Design review of a minibinder against the molybdopterin synthase sulfur carrier subunit

The binder covered a patch of strands and adjoining loops on the molybdopterin synthase sulfur carrier subunit from Betaproteobacteria, reaching to the edge of a helix and to the C-terminal tail. This surface mixed nonpolar side chains with charged groups and exposed backbone. All structures described here were predicted, and every effect on binding was assessed from those models rather than measured.

Target sequence: MIHIQYFGALHDQLGCASEQLAWTGGTSQQLLTALRERGEPWFSALQTDRIFKIAVNRVLKHEVVDIHDGDDVGILPPVTGG

Starting binder, 70 residues: NSFLSPSERTARWWRDLIENAIKNGESRKEIEELIQSLGVDIRKAKEAGEEELYDLLLPVYFKALEKLNQ

A model of the two together, with the target as the first chain:
């Protein structure tokens, strides 16, 4: 299981502040894709034309990283659009 | 299993995220962007009437500014 913490407008858009997800492995990019593939509201909230910040275990990650079982993942929407 | 409310969990996440960014030597601009994002969340909490979240995030914000300014 991984834990996902949603920040900013994502909380309102998704109707939850956090969730736990069964995760067998993959990258932070693959995680975002899997969430979007759930359909709405994830598809609209996590649009591919926006750059979201990813944090793992409360540490910002500036590159695509592996997400492992037991990770605590933060998804932060962009502040200024760029 | 945690006894933290969602608001307490969110505030703790913000505190740790910013503290770790400072500890890890992230750029001043990156840390300022995190604090700016926190500020947006504080404004949204106030506008939505989420008093617990607002009360928990506000001290995190001012502490982060204090650390940034040394």
């Amino acid at each position: 299981m991984i834990h996902i913490q949603y920040f900013g407008a994502l909380h309102d858009q998704l109707g939850c502040a956090s969730e736990q997800l069964a995760w067998t492995g993959g990258t932070s990019q693959q995680l975002l894709t899997a969430l979007r593939e759930r359909g709405e509201p994830w598809f609209s909230a996590l649009q591919t034309d926006r750059i979201f910040k990813i944090a793992v275990n409360r540490v910002l990650k500036h590159e695509v990283v592996d997400i492992h079982d037991g990770d605590d993942v933060g998804i932060l929407p962009p502040v200024t659009g760029g | 299993n945690s006894f933290l409310s969602p608001s307490e969990r969110t505030a703790r996440w913000w505190r740790d995220l910013i503290e770790n960014a400072i500890k890890n030597g992230e750029s001043r601009k990156e840390i300022e962007e995190l604090i700016q994002s926190l500020g947006v969340d504080i404004r949204k909490a106030k506008e939505a009437g989420e008093e617990e979240l607002y009360d928990l995030l506000l001290p995190v914000y001012f502490k982060a500014l204090e650390k940034l300014n040394q």

The binder's first helix laid W13, W14 and L17 over a patch that included target F7, L60 and L76, while its D16 formed a salt bridge with target R58. The second helix ran from target K53 and H62 toward target G8 and D12. Each candidate carried one substitution in the binder and was compared with the parent, meaning the best design up to that point.

T10L, in the first helix, was predicted to bind more tightly than the starting design. The threonine had only grazed target Q5, whereas the leucine rested against both Q5 and F7 of the target. A longer nonpolar side chain probably helped by covering more of the aromatic ring, and leucine also generally suits a helix better than threonine does. This candidate became the parent.

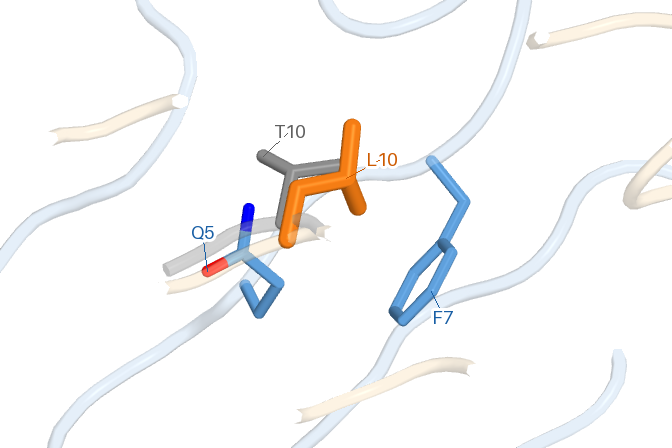
T10L is shown with target Q5 and F7, with the old side chain in gray, the new one in orange and target residues in blue. Only one of the repeated predictions is pictured each time, with dashes for its possible hydrogen bonds; a bond that most other predictions lack is treated as absent in the text.

E30T, in the second helix, left computed binding about the same. The glutamate had formed a salt bridge with target K53 and lain against target L60 and H62. The shorter threonine lost the bridge and only brushed the other two residues. Binder E33 also paired with target K53, which may explain why the loss cost so little. The parent kept E30.

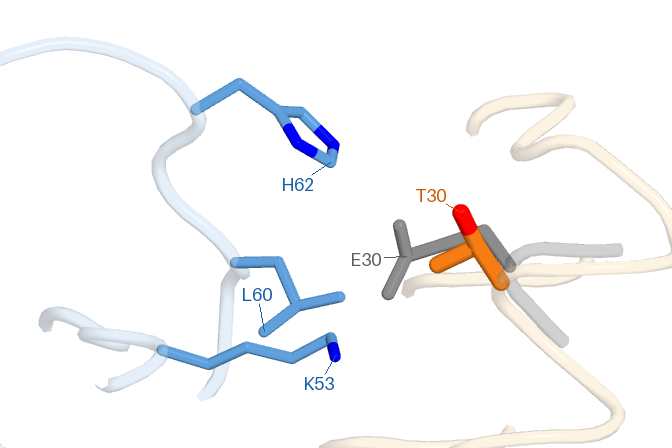
E30T is shown with target K53, L60 and H62.

K29R, also in the second helix, was predicted to be tolerated, with no gain, and was not kept. Neither lysine nor arginine made a lasting contact with the target, so the exchange preserved a positive charge at a position outside the modelled interface.

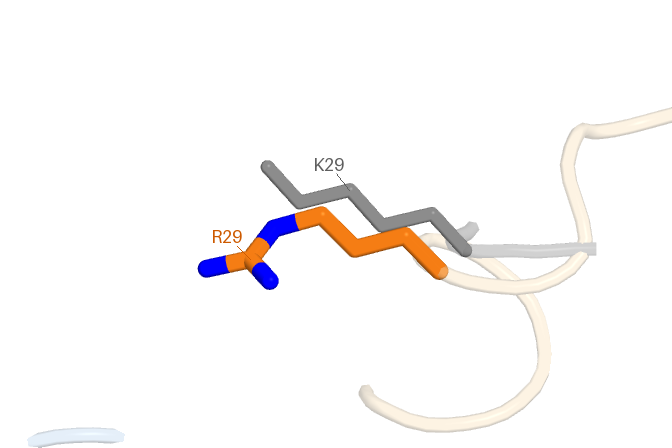
K29R is shown with no target residue near enough to be drawn.

With S37A in the second helix, predicted binding was essentially unchanged. The serine had made only glancing contact with V79 in the target's tail, and the alanine had no steady partner. The hydroxyl group appeared to contribute little, and the parent stayed as it was.

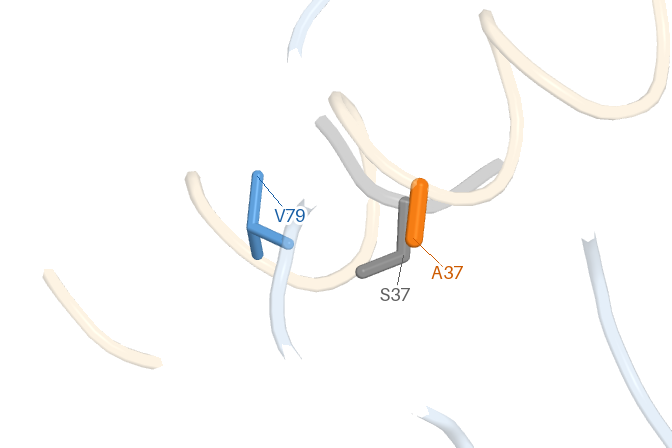
S37A is shown beside target V79.

N20D, toward the end of the first helix, was predicted to bind more weakly. The asparagine had made a hydrogen bond to the backbone of target R58 and leaned on target V59. The aspartate kept the V59 contact but lost the bond. The two side chains are nearly the same shape, but only the amide of asparagine can donate a hydrogen bond, so a need for a donor was the likely explanation. N20 was retained.

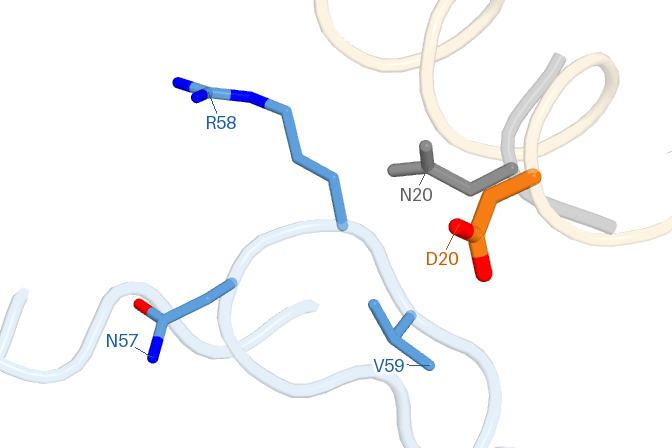
N20D is shown with target N57, R58 and V59.

W13H, in the first helix, was predicted to be severely damaging. The tryptophan had spread across target Q5, F7, A55, R58, D72, V73 and G74, and had hydrogen-bonded to D72. Histidine reached only Q5, F7 and R58. It made a new hydrogen bond to target R58, and binder L17 also came against that arginine, but these gains did not compensate. The smaller, more polar ring apparently could not fill the site that the indole had occupied across the target's strands, and the candidate was dropped.

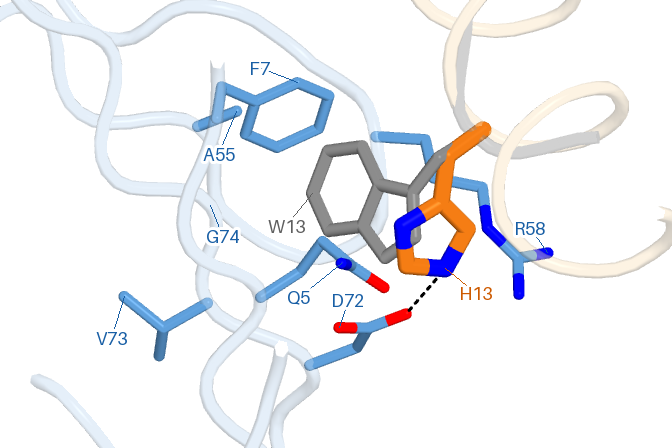
W13H is shown with target Q5, F7, A55, R58, D72, V73 and G74.

Computed binding held level with R12K, in the first helix. The arginine had sat near the similarly charged target R58, and the lysine did the same. Any repulsion presumably remained, so this candidate did not reveal what removing the charge would do. It was not carried forward.

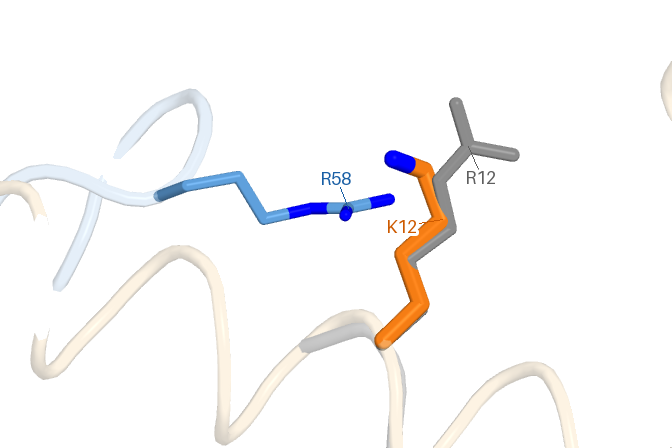
R12K is shown near target R58.

S37K, in the second helix, was predicted to be neutral. Where serine had scarcely reached target V79, lysine lay against it and hydrogen-bonded to the backbone of target P77. The added contacts brought no evident benefit, perhaps because holding a flexible side chain against a chain terminus costs about as much as it returns. Serine, alanine and lysine were thus comparable here, and the parent kept serine.

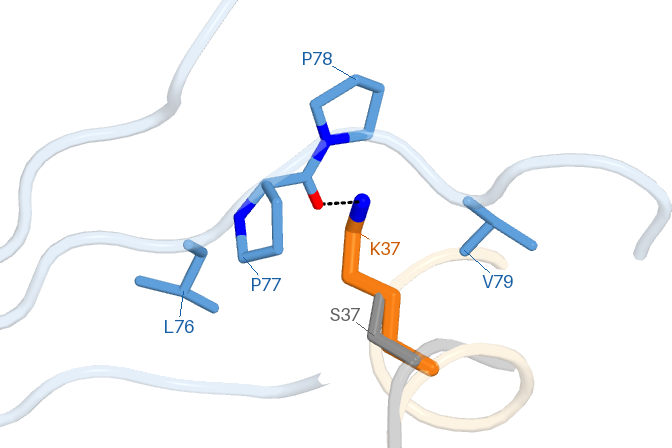
S37K is shown with target L76, P77, P78 and V79.

D41F, further along the second helix, sent computed binding sharply down. The aspartate had hydrogen-bonded to the backbone of target G8, while the phenylalanine found no stable contact. The first helix was affected too: binder W13 lost contact with target Q5 and V73, binder R12 was no longer near target R58, and binder L17 now touched that arginine. A bulky ring unable to make the backbone bond may have both removed an anchor and shifted the way the binder sat. The substitution was discarded.

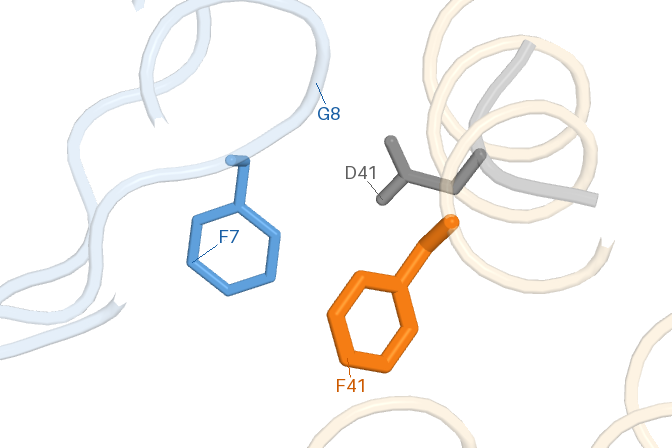
D41F is shown with target F7 and G8.

The candidate carrying L34S, in the middle of the second helix, was predicted to bind more weakly and was set aside. Leucine had packed against target L60, which the small, polar serine hardly reached. Binder L17 also lost target L76 and met target V59, and binder R12 drew away from target R58. These changes suggested that L34 both covered nonpolar target surface and supported the packing of the neighbouring helix.

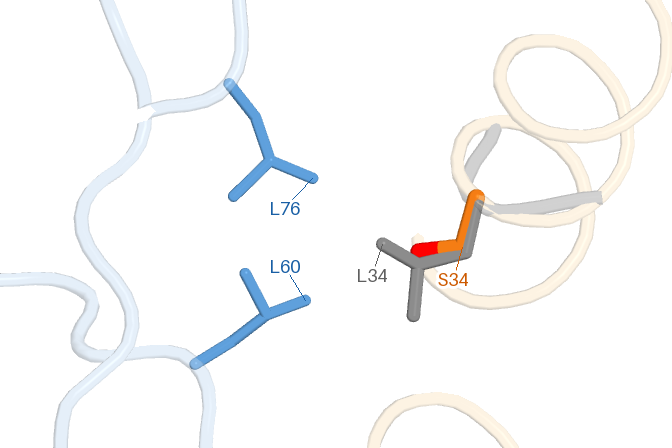
L34S is shown with target L60 and L76.

Q36A, in the second helix, made no appreciable difference to predicted binding. In the parent the glutamine only skimmed target V79, and the alanine made no consistent contact. As at binder position 37, contact with the target's tail seemed to matter little. The parent was unchanged.

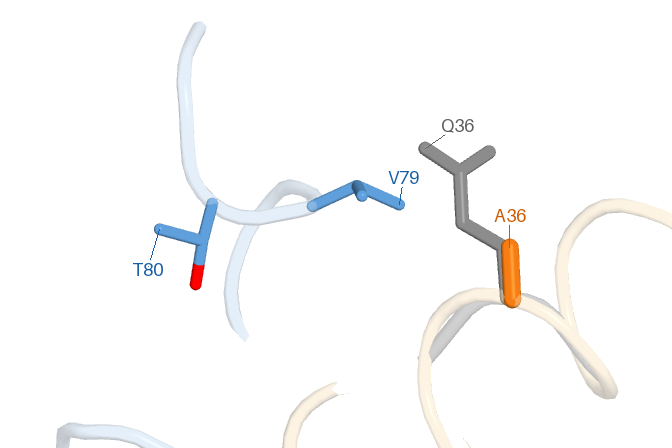
Q36A is shown with target V79 and T80.

L34I, in the second helix, was predicted to be damaging. The leucine's contact with target L60 dwindled to a light touch, and binder W13 lost its packing against target Q5, D72 and V73. Isoleucine matches leucine in size and nonpolar character but branches closer to the backbone. Taken with the serine result, this implied that the position depended on the reach and shape of leucine, and that hydrophobicity alone was not enough. L34 stayed.

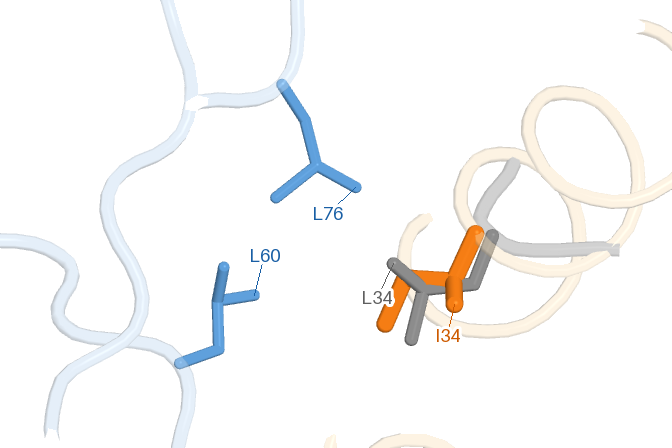
L34I is shown with target L60 and L76.

Computed binding went down with D41H in the second helix. Like the aspartate, the histidine hydrogen-bonded to the backbone of target G8, and it also packed against target F7, G8 and H11. Elsewhere, binder K44 gained contact with target A9, and binder R12 was no longer close to target R58. These contacts did not explain the decline. Since both ring-bearing replacements fared worse, the small size or negative charge of aspartate may have mattered along with its hydrogen bond. The parent kept D41.

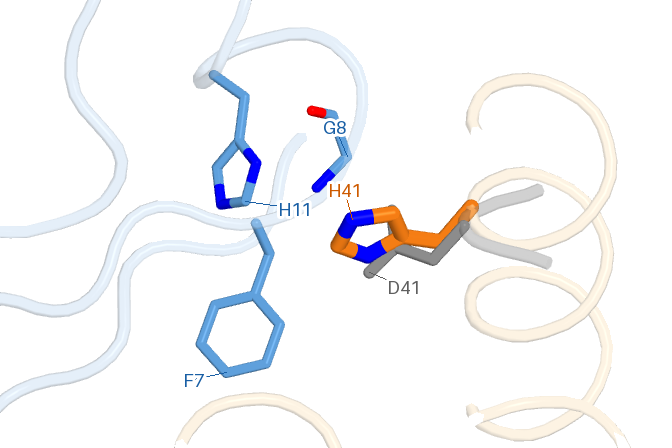
D41H is shown with target F7, G8 and H11.

K44N, late in the second helix, was predicted to be tolerated without benefit and was not adopted. The lysine had formed a salt bridge with target D12, and the asparagine had no regular contact with the target. Ion pairs at the edge of an interface compete with water and often add little, which was a plausible reading here.

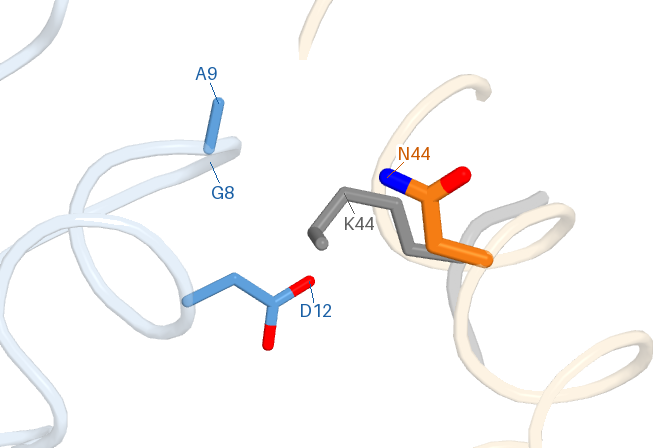
K44N is shown with target G8, A9 and D12.

The second-helix substitution E33D was expected to bind about as well as the parent. Both glutamate and aspartate formed a salt bridge with target K53, whose long, flexible side chain could presumably accommodate the shorter acid. E33 remained in place.

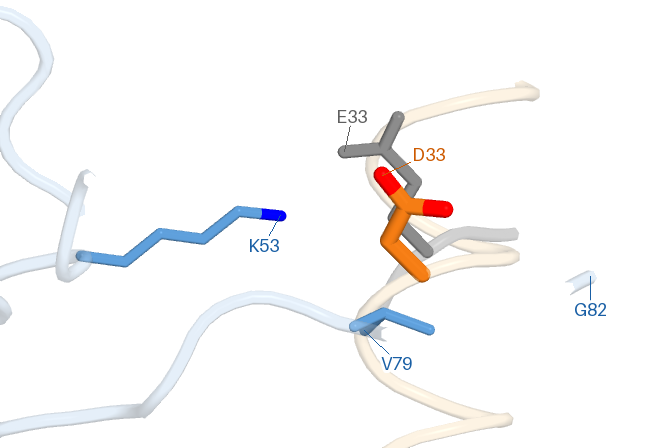
E33D is shown with target K53, V79 and G82.

W14K, in the first helix, was predicted to bind far more weakly. Tryptophan had lain against target F7 and L76, and lysine kept only the F7 contact. Binder L17 also lost target L76 and came against target R58, while binder R12 moved away from that arginine. The likely problem was a flexible, charged side chain replacing an aromatic ring on a nonpolar patch, with the surrounding packing disturbed as a result. The candidate was not kept.

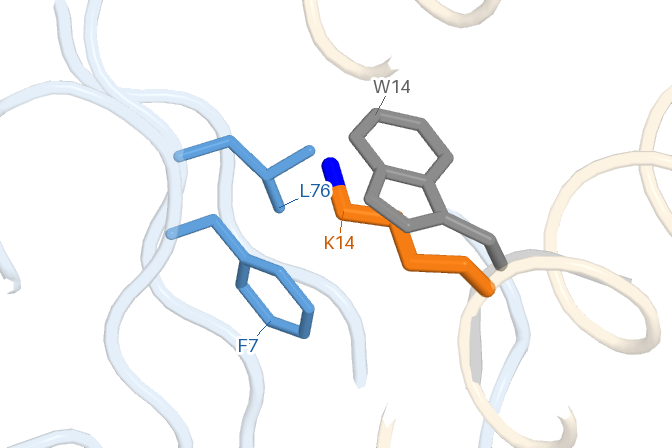
W14K is shown with target F7 and L76.

W14F, at the same position, was predicted to be advantageous. Phenylalanine kept the contact with target F7 and gave up the one with target L76, as lysine had, so the direct contacts did not account for the gain. Here, however, the side chain remained aromatic and uncharged, and binder L17 stayed on target L76. The smaller ring may have fitted more comfortably beside target F7. This candidate became the parent.

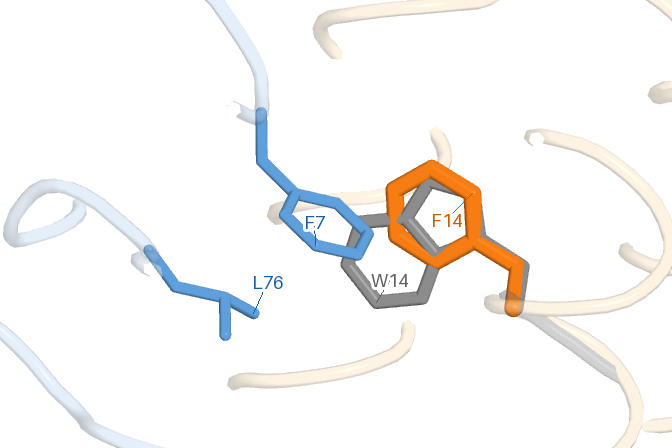
W14F is shown with target F7 and L76.

The best design overall was T10L+W14F. It was predicted to bind more tightly than the starting design, and its interface was modelled with confidence. In that model, binder L10 and F14 both joined W13 against target F7, although the earlier packing of L10 against target Q5 was no longer evident.

Final binder sequence: NSFLSPSERLARWFRDLIENAIKNGESRKEIEELIQSLGVDIRKAKEAGEEELYDLLLPVYFKALEKLNQ

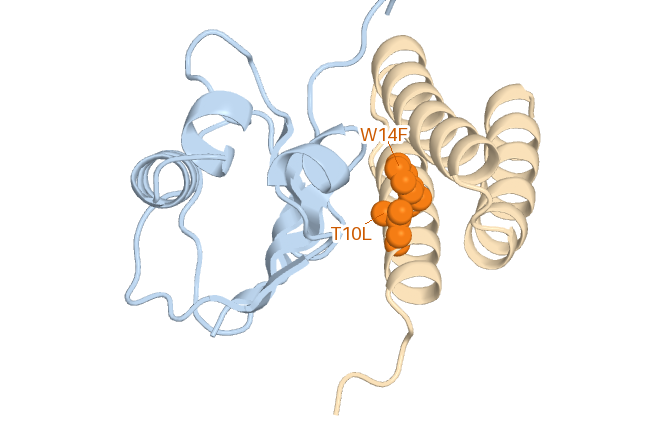
The whole final complex is shown with the target in pale blue, the binder in pale orange and the side chains of T10L+W14F as orange spheres.

Taken together, the predictions favored a binder with close-fitting nonpolar side chains over target F7, L60 and L76. On the first helix, that meant leucine at position 10, tryptophan at 13 to span the strands and bond to target D72, and an uncharged aromatic ring at 14, with phenylalanine preferred to tryptophan. On the second helix, it meant leucine at 34 against target L60. The favored polar anchors were binder N20 and D41, both bonded to target backbone. Binder D16 and L17 also sat in the interface, but neither was substituted, so their preferences remained untested.

The models were largely indifferent to the single substitutions tried at binder positions 12, 29, 30, 33, 36, 37 and 44, even when a salt bridge was lost or a contact with the target's tail was added. They disfavored a smaller polar ring at 13, a positive charge at 14, an acid in place of the amide at 20, a shorter or beta-branched side chain at 34, and a bulky ring in place of the aspartate at 41.